# Side-chain swaps in a minibinder against Galdieria adenylyl-sulfate kinase

The target is adenylyl-sulfate kinase from Galdieria.

Target sequence: MSDQRCLRYELLGQRGLTLWFTGLSASGKSTICYSLENKLLEERRLCYCLDGDVMRKGINSDLGYTNNDRTENIRRLGEIATILTDMGAITLVAAITPFQKDRSNIKRMHERKRLPFWEVFIDCPLAICEKRDPKSLYAKARNGEIQQFTGIDSPYETPEHPDITLHTANSTIEECVQFLLTKIHCFLSSSNEANYKKTEILNSFIHE

Starting binder: MKKEKLKKKVISQLKFLVNQDPEEPEEEKIFLGLYYLNYLLKKKLISSKSFKFYKKEFREILKEGRRRARRRRQ

The predicted pose of the binder on its target:
């Protein structure tokens, strides 16, 4: 870890972490991402949400939906995420990221820079995502108005070993966000004196 | 009303923590649940009396989770 990274973390009173939300369109990725961002900001934590759809209107506006374009989109998002996380932000990325190779590449990118990275799989069955279809994108993909739509005529490769799986068909957004918030709090405390009380807390509960 | 709504939310969250990942070791489920309750106590969102109540409820939720896991293996 660089001396400058340590100084930035001390300045902020936190260290960086990337949560990368992968899953189908309409699975709940962006809703969870923005809700979690709001909660972290209420706690005075530096955080930022990178939304793949928003980025396609700016830095990634030159990219379409071929496999090569999707890979380059994810590569650019990954590079931005490492910069934000290196600065000390809790970085939240909401992007379908359908290919295992691309998910593995961004994980390795973080590992090479010694940055913490969590792959968060938003597991929502295709049928439920289609039923929600808040922007009518699945309907348009089914009738041919949209080509190369993930889950219809482009594949989504299910993560094999995600760090976290959330089943948004069976849980509320609030439950998912609170769970992630608890995991983030634990992560931030792991570099503090409070972390050394984990064993004590467990022993107290078990012996009662 | 507000207390009943909070109680439902806390209980629902504890159940979520136990059940959302069947592969997670029980020790980690216990730690996350206790961390969540201690966080609520530290932020004064629940009282010490409520904290003791929720710890008891959490033990029952964990017990039910163990029974469900055994039935699935049968």
């Amino acid at each position: 870890m660089s001396d400058q990274r340590c100084l930035r973390y001390e300045l902020l009173g936190q260290r960086g972490l990337t949560l990368w939300f992968t899953g189908l369109s309409a699975s709940g990725k962006s809703t969870i991402c923005y809700s979690l961002e709001n909660k972290l900001l209420e706690e005075r934590r530096l955080c930022y949400c990178l939304d793949g759809d928003v980025m396609r209107k700016g830095i990634n506006s030159d990219l379409g939906y071929t496999n090569n374009d999707r890979t380059e989109n994810i590569r650019r998002l990954g590079e931005i995420a490492t910069i934000l996380t290196d600065m000390g932000a809790i970085t939240l990325v909401a992007a379908i990221t359908p290919f295992q190779k691309d998910r593995s590449n961004i994980k390795r990118m973080h590992e090479r820079k010694r940055l913490p990275f969590w792959e968060v799989f938003i597991d929502c069955p295709l049928a439920i995502c289609e039923k929600r279809d808040p922007k009518s994108l699945y309907a348009k993909a089914r009738n041919g108005e949209i080509q190369q739509f993930t889950g219809i005529d482009s594949p989504y490769e299910t993560p094999e070993h995600p760090d976290i799986t959330l089943h948004t068909a069976n849980s509320t957004i609030e439950e998912c966000v609170q769970f992630l918030l608890t995991k983030i709090h634990c992560f931030l405390s792991s570099s503090n004196e409070a972390n050394y009380k984990k064993t004590e807390i467990l022993n107290s509960f078990i012996h009662e | 009303m507000k207390k009943e709504k909070l109680k439902k939310k806390v209980i629902s969250q504890l159940k979520f923590l136990v059940n959302q990942d069947p592969e997670e070791p029980e020790e980690e489920k216990i730690f996350l649940g206790l961390y969540y309750l201690n966080y609520l106590l530290k932020k004064k969102l629940i009282s010490s009396k409520s904290f003791k109540f929720y710890k008891k409820e959490f033990r029952e939720i964990l017990k039910e989770g163990r029974r469900r896991a055994r039935r699935r293996r049968q």

All structures and outcomes here come from computation, and none has been measured in an experiment.

## Trial 1: F16Y+R59Y

Phe16, on the binder's first helix, lies against the target's Ser171, Glu175, Cys176 and Phe179. Arg59, on its third helix, rests on target Phe205, hydrogen-bonds to that residue's backbone and forms a salt bridge with target Glu208.

Following F16Y+R59Y, the target is predicted to be bound far worse than by the starting binder, which remains the working design. Tyr16 no longer touches target Cys176, Tyr59 finds no lasting partner, and binder Ile30 comes away from target Leu202 and Phe205. Losing the arginine's interactions is a plausible cause, but the added hydroxyl at position 16 could also contribute.

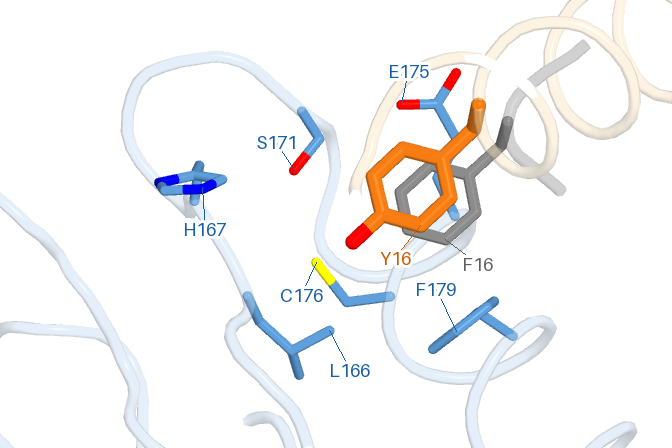
F16Y, with the old side chain in gray, the new one in orange, and target residues including Ser171, Glu175, Cys176 and Phe179 in blue. Dashes in these pictures mark polar contacts in a single prediction; the description keeps to bonds found in a majority of the models.

## Trial 2: L32V

Leu32, on the binder's second helix, only grazes the target's Phe179, Thr182, Lys183 and Cys186.

If L32V is built into this binder, the target is expected to find it a tighter partner, so the swap enters the working design. Val32 settles against target Phe179 and Thr182, while binder Gln20 moves from target Phe179 to Leu166 and the backbone of His167. The shorter, branched side chain probably fits this stretch of target helix more snugly.

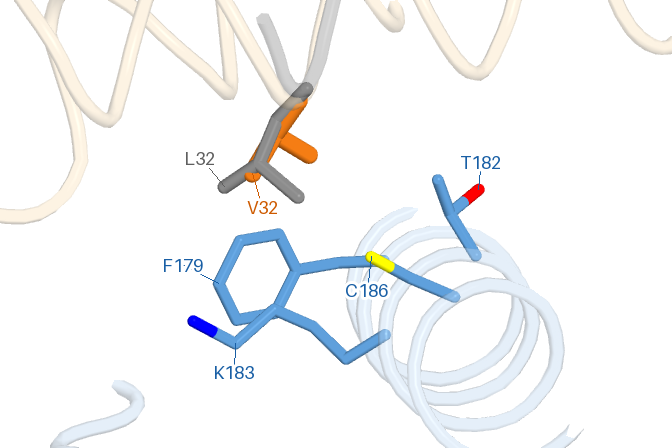
L32V beside target Phe179, Thr182, Lys183 and Cys186.

## Trial 3: L6S+Y36F

Binder Leu6 has no persistent contact with the target, while binder Tyr36 leans on target Gln178.

According to the prediction, L6S+Y36F makes the binder much worse at holding the target, and the pair is dropped. Phe36 still meets Gln178, but binder Val32 loses target Phe179, and binder Gln20 loses its hydrogen bond to target His167. The tyrosine hydroxyl may matter, or serine may unsettle the first helix; the trial cannot separate these possibilities.

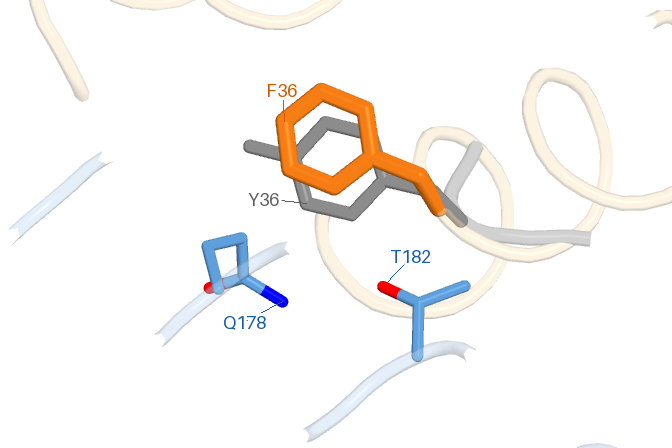
Y36F with target Gln178 and Thr182.

## Trial 4: S12R+Y36T

Binder Ser12 hydrogen-bonds to target Glu175, and the ring of binder Tyr36 covers target Gln178.

Note that S12R+Y36T is expected to weaken the complex greatly, so the working design stands. Arg12 makes a salt bridge with Glu175, but Thr36 leaves Gln178 and merely brushes target Thr182. Binder Tyr39 also loses its hydrogen bond to target Glu43. Threonine may be too short to replace the ring, though a cost from the bulky arginine cannot be excluded.

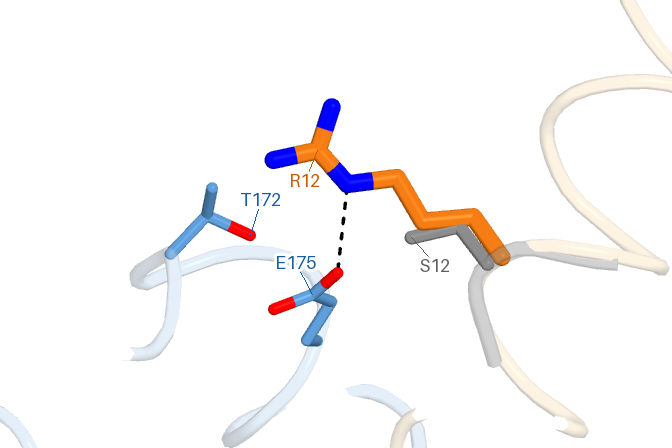
S12R with target Thr172 and Glu175.

## Trial 5: Q13N+L62P

Binder Gln13 lies along target Glu175 and Gln178 and hydrogen-bonds to the Glu175 backbone. Binder Leu62 touches target Phe205.

Following Q13N+L62P, predicted binding is far poorer than for the working design, and neither swap is kept. The binder cannot be placed reliably on the target, so there are no new contacts to read. Proline lacks the amide hydrogen that a helix needs and may distort the third helix, while asparagine may fall short of the backbone that glutamine reaches.

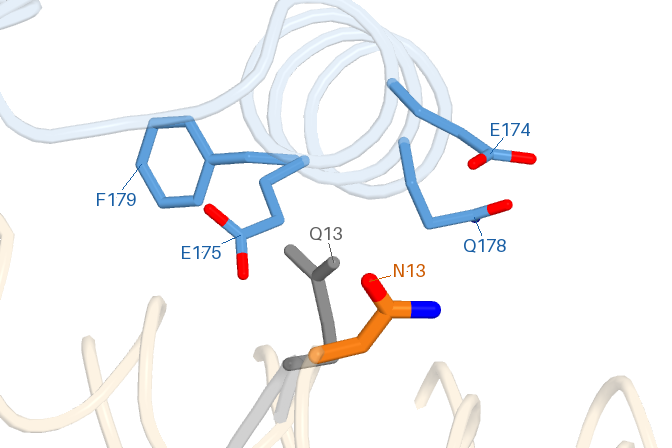
Q13N among target Glu174, Glu175, Gln178 and Phe179.

## Trial 6: L17Q

Binder Leu17 sits against the ring of target Phe179.

With L17Q built in, the target is predicted to find the binder a looser partner, and the working design is unchanged. Gln17 still touches Phe179, and binder Gln20 returns to that ring, giving up target Leu166 and the His167 backbone. A polar amide may be a poorer neighbour for phenylalanine than leucine is, or the shift of Gln20 may carry the cost.

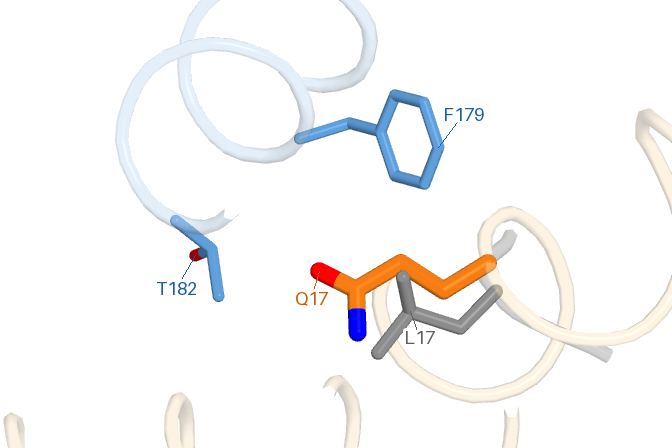
L17Q with target Phe179 and Thr182.

## Trial 7: L17Q+Y35T

Binder Leu17 again starts against target Phe179. Binder Tyr35 spans target Thr182, His185 and Cys186 and hydrogen-bonds to Ser189.

By the prediction, L17Q+Y35T makes the binder better at holding the target, and both swaps join L32V in the working design. Gln17 stays on Phe179, and Thr35 keeps the tyrosine's neighbours apart from Ser189. Binder Gln20 shifts much as before, and binder Tyr39 gains target Leu181.

Because L17Q alone is unfavorable, the gain can be assigned to Y35T, at least alongside Gln17. A smaller residue may let the second helix seat more comfortably, outweighing the lost hydrogen bond.

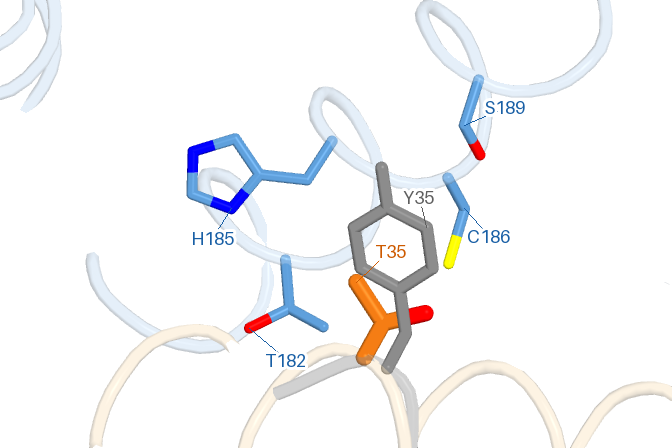
Y35T facing target Thr182, His185, Cys186 and Ser189.

## Trial 8: F58L+R68E

Binder Phe58 contacts target Phe205, whereas binder Arg68 has no regular partner on the target.

F58L+R68E is expected to leave the complex about as strong as before, and it is not carried forward. Leu58 still meets Phe205, and Glu68 stays out of the interface. Binder Phe16 and Gln17 pick up contacts, while binder Ser12 loses its hydrogen bond to target Glu175. Hydrophobic bulk seems to be enough at position 58, with or without a ring.

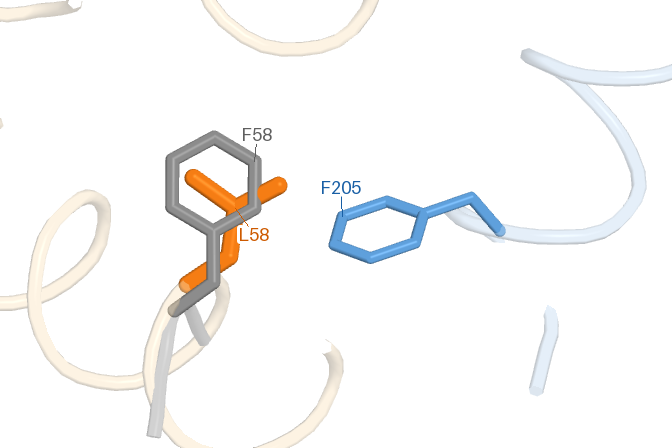
F58L next to target Phe205.

## Trial 9: Y36M

Binder Tyr36, lying against target Gln178, is here changed on its own.

Following Y36M, the modelled hold on the target is far worse than the working design's, so tyrosine stays. Met36 only skims target Gln178 and Thr182, and binder Tyr39 trades target Leu181 for a hydrogen bond to Glu43. This time the loss belongs to position 36. A flexible chain probably cannot supply the broad, rigid face that tyrosine presents to Gln178.

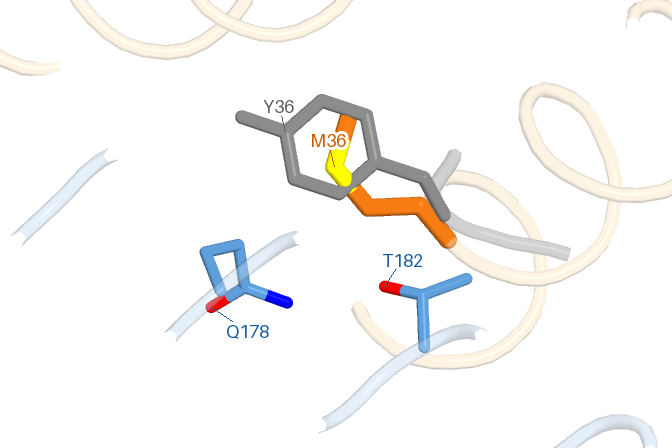
Y36M with target Gln178 and Thr182.

## Trial 10: I11L+R68E

Neither Ile11 nor Arg68 of the binder engages the target consistently.

If I11L+R68E is introduced, the target is predicted to find the binder an essentially unchanged partner, and the working design stays as it is. Leu11 and Glu68 likewise make no sustained contact. R68E has now appeared in two neutral pairs, which suggests that charge at this position matters little.

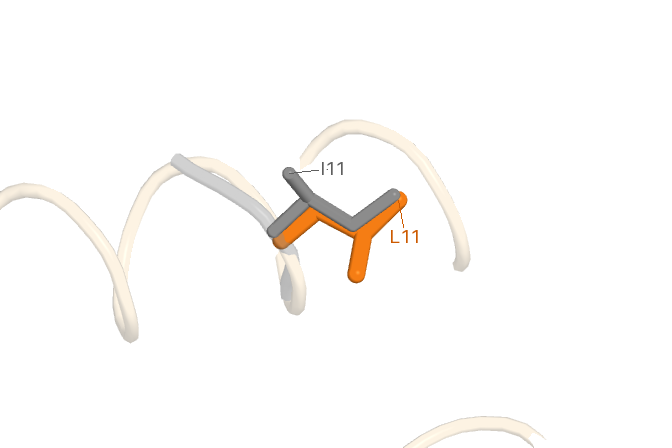
I11L, with no target residue close enough to be drawn.

## Trial 11: F31E

Binder Phe31 rests against target Cys186 and Lys198.

According to the prediction, F31E leaves the binder about as good at holding the target, and it is not adopted. Glu31 keeps both neighbours and forms a salt bridge with Lys198, but binder Glu28 loses its own bridge to that lysine. The new charge pair seems to replace the old one, which could explain the lack of a net gain.

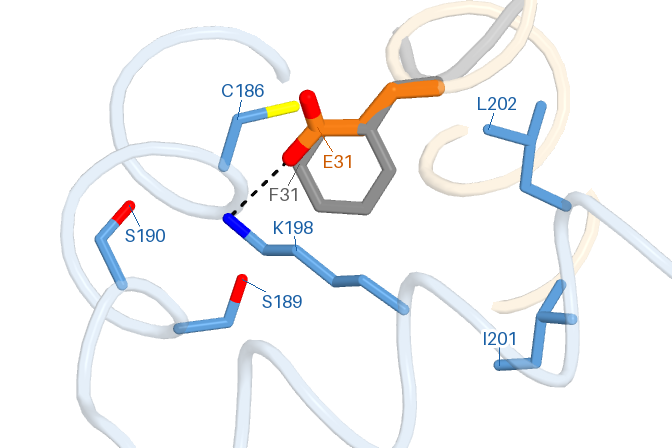
F31E amid target residues including Cys186, Lys198, Ile201 and Leu202.

## Trial 12: Q17E+Y36N

Binder Gln17 touches target Phe179, and binder Tyr36 lies over target Gln178.

Note that Q17E+Y36N is expected to weaken the complex severely, and both swaps are discarded. Glu17 remains on Phe179, but Asn36 hardly reaches target Gln178 or Thr182. Binder Thr35 loses target His185, and binder Tyr39 loses target Leu181. The resemblance to Y36M points toward the missing ring, although the new charge at position 17 may add to the loss.

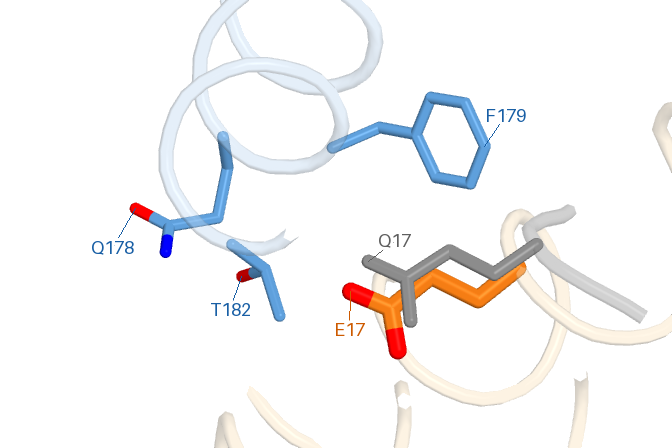
Q17E near target Gln178, Phe179 and Thr182.

## Trial 13: K2S

Lys2, at the start of the binder's first helix, has no stable contact with the target.

Following K2S, the target is predicted to be bound about as well as by the working design, which keeps its lysine. Ser2 is also clear of the target, and binder Arg59 fits a little more closely against target Glu208. Position 2 probably lies too far out to matter much.

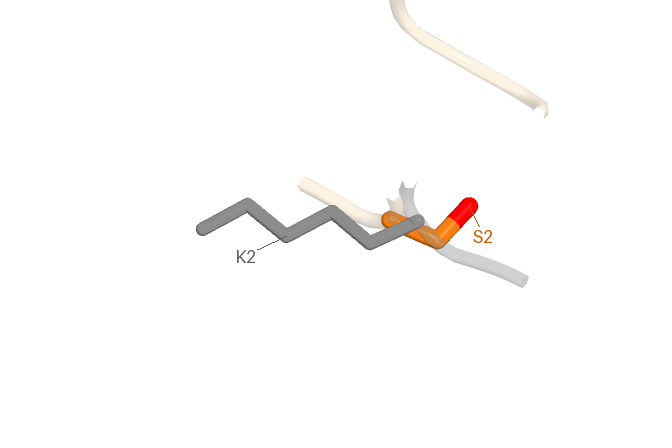
K2S, with no target residue near enough to appear.

## Trial 14: Q20V+G65A

Binder Gln20 lies against target Phe179. Gly65, in the binder's third helix, makes no lasting target contact.

If Q20V+G65A is engineered in, the target is expected to find the binder a tighter partner, and both swaps enter the working design. Val20 touches the same phenylalanine and Ala65 stays off the target, so the contacts alone do not explain the gain. Valine may give the ring a better nonpolar neighbour, and alanine generally stabilizes a helix relative to glycine. Either or both could be responsible.

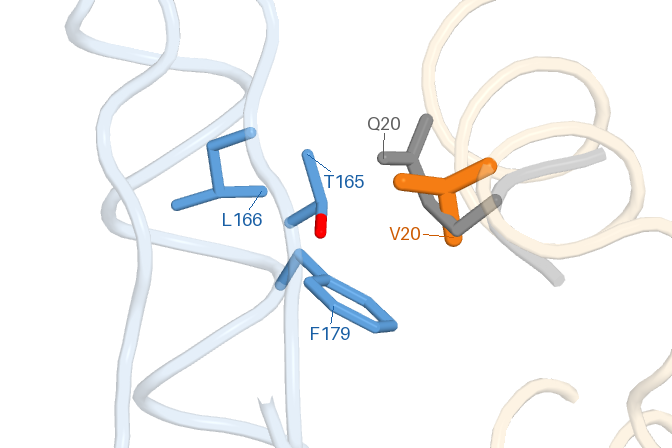
Q20V with target Thr165, Leu166 and Phe179.

## Trial 15: F16M+T35D

Binder Phe16 nestles among target Ser171, Glu175, Cys176 and Phe179, while binder Thr35 meets target Thr182, His185 and Cys186.

The prediction is that F16M+T35D makes the binder far worse at holding the target, so the working design is retained. No dependable arrangement of the complex emerges, leaving the new contacts unknown. Methionine may fill the phenylalanine's site poorly, and aspartate, a weak helix former, would bring a charge into a closely packed spot.

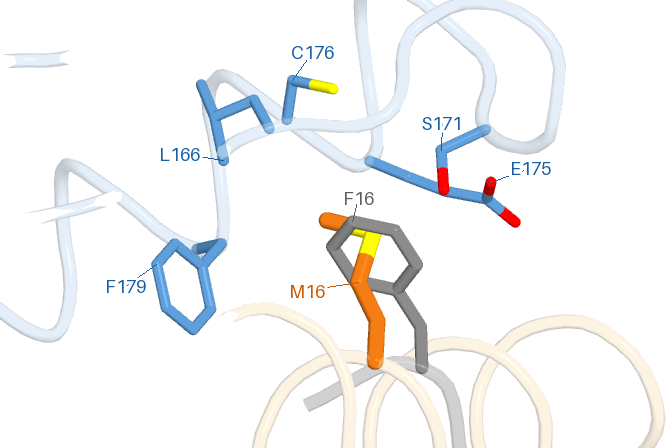
F16M among target Leu166, Ser171, Glu175, Cys176 and Phe179.

## The resulting design

The best design overall comes from trial 14 and carries L17Q+Q20V+L32V+Y35T+G65A. It is predicted to bind far better than the starting binder, and its interface is modelled with confidence.

Final sequence: MKKEKLKKKVISQLKFQVNVDPEEPEEEKIFVGLTYLNYLLKKKLISSKSFKFYKKEFREILKEARRRARRRRQ

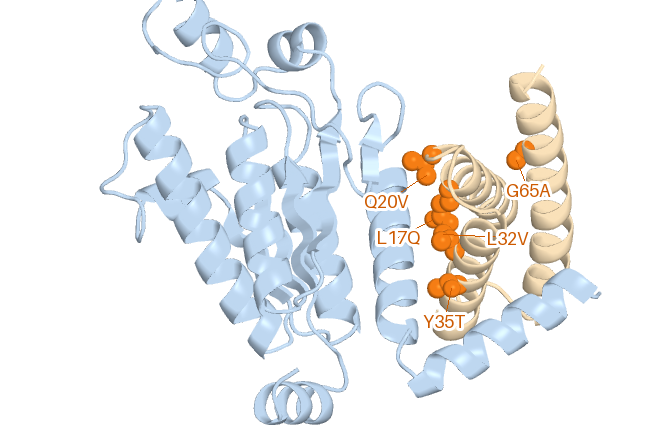
The whole final complex, with the target in pale blue, the binder in pale orange and the side chains that differ from the start as orange spheres.

## What this target wants from a binder

The predictions favor close packing along the target helix that runs from Glu174 to Ser189. Target Phe179 is surrounded by the binder's Phe16, Gln17, Val20 and Val32, and mostly nonpolar side chains appear to suit it. Valine is preferred to leucine at 32, whereas Val20 is supported only together with Ala65. Gln17 is carried along with Thr35 and is unfavorable alone.

Adjacent binder positions call for different sizes: compact threonine at 35, facing target Thr182, His185 and Cys186, and tyrosine at 36, over target Gln178. Every variant lacking Tyr36 is predicted to bind far worse, although only methionine is tested alone.

A second patch, around target Phe205, takes the binder's hydrophobic Ile30, Leu34, Phe58 and Leu62, with leucine apparently tolerated at 58. Binder Lys55 and Arg59 pair with nearby target Glu208. Other modelled salt bridges join binder Lys9, Glu24 and Glu28 to target Glu174, Lys183 and Lys198 respectively, and binder Ser12 and Gln13 hydrogen-bond to target Glu175.

On the evidence of paired swaps, the predictions caution against replacing binder Phe16 or Arg59, placing aspartate at 35, or putting proline in the third helix. They show no gain from offering target Lys198 another acidic partner, and overall they favor a snug fit on intact helices over additional polar contacts.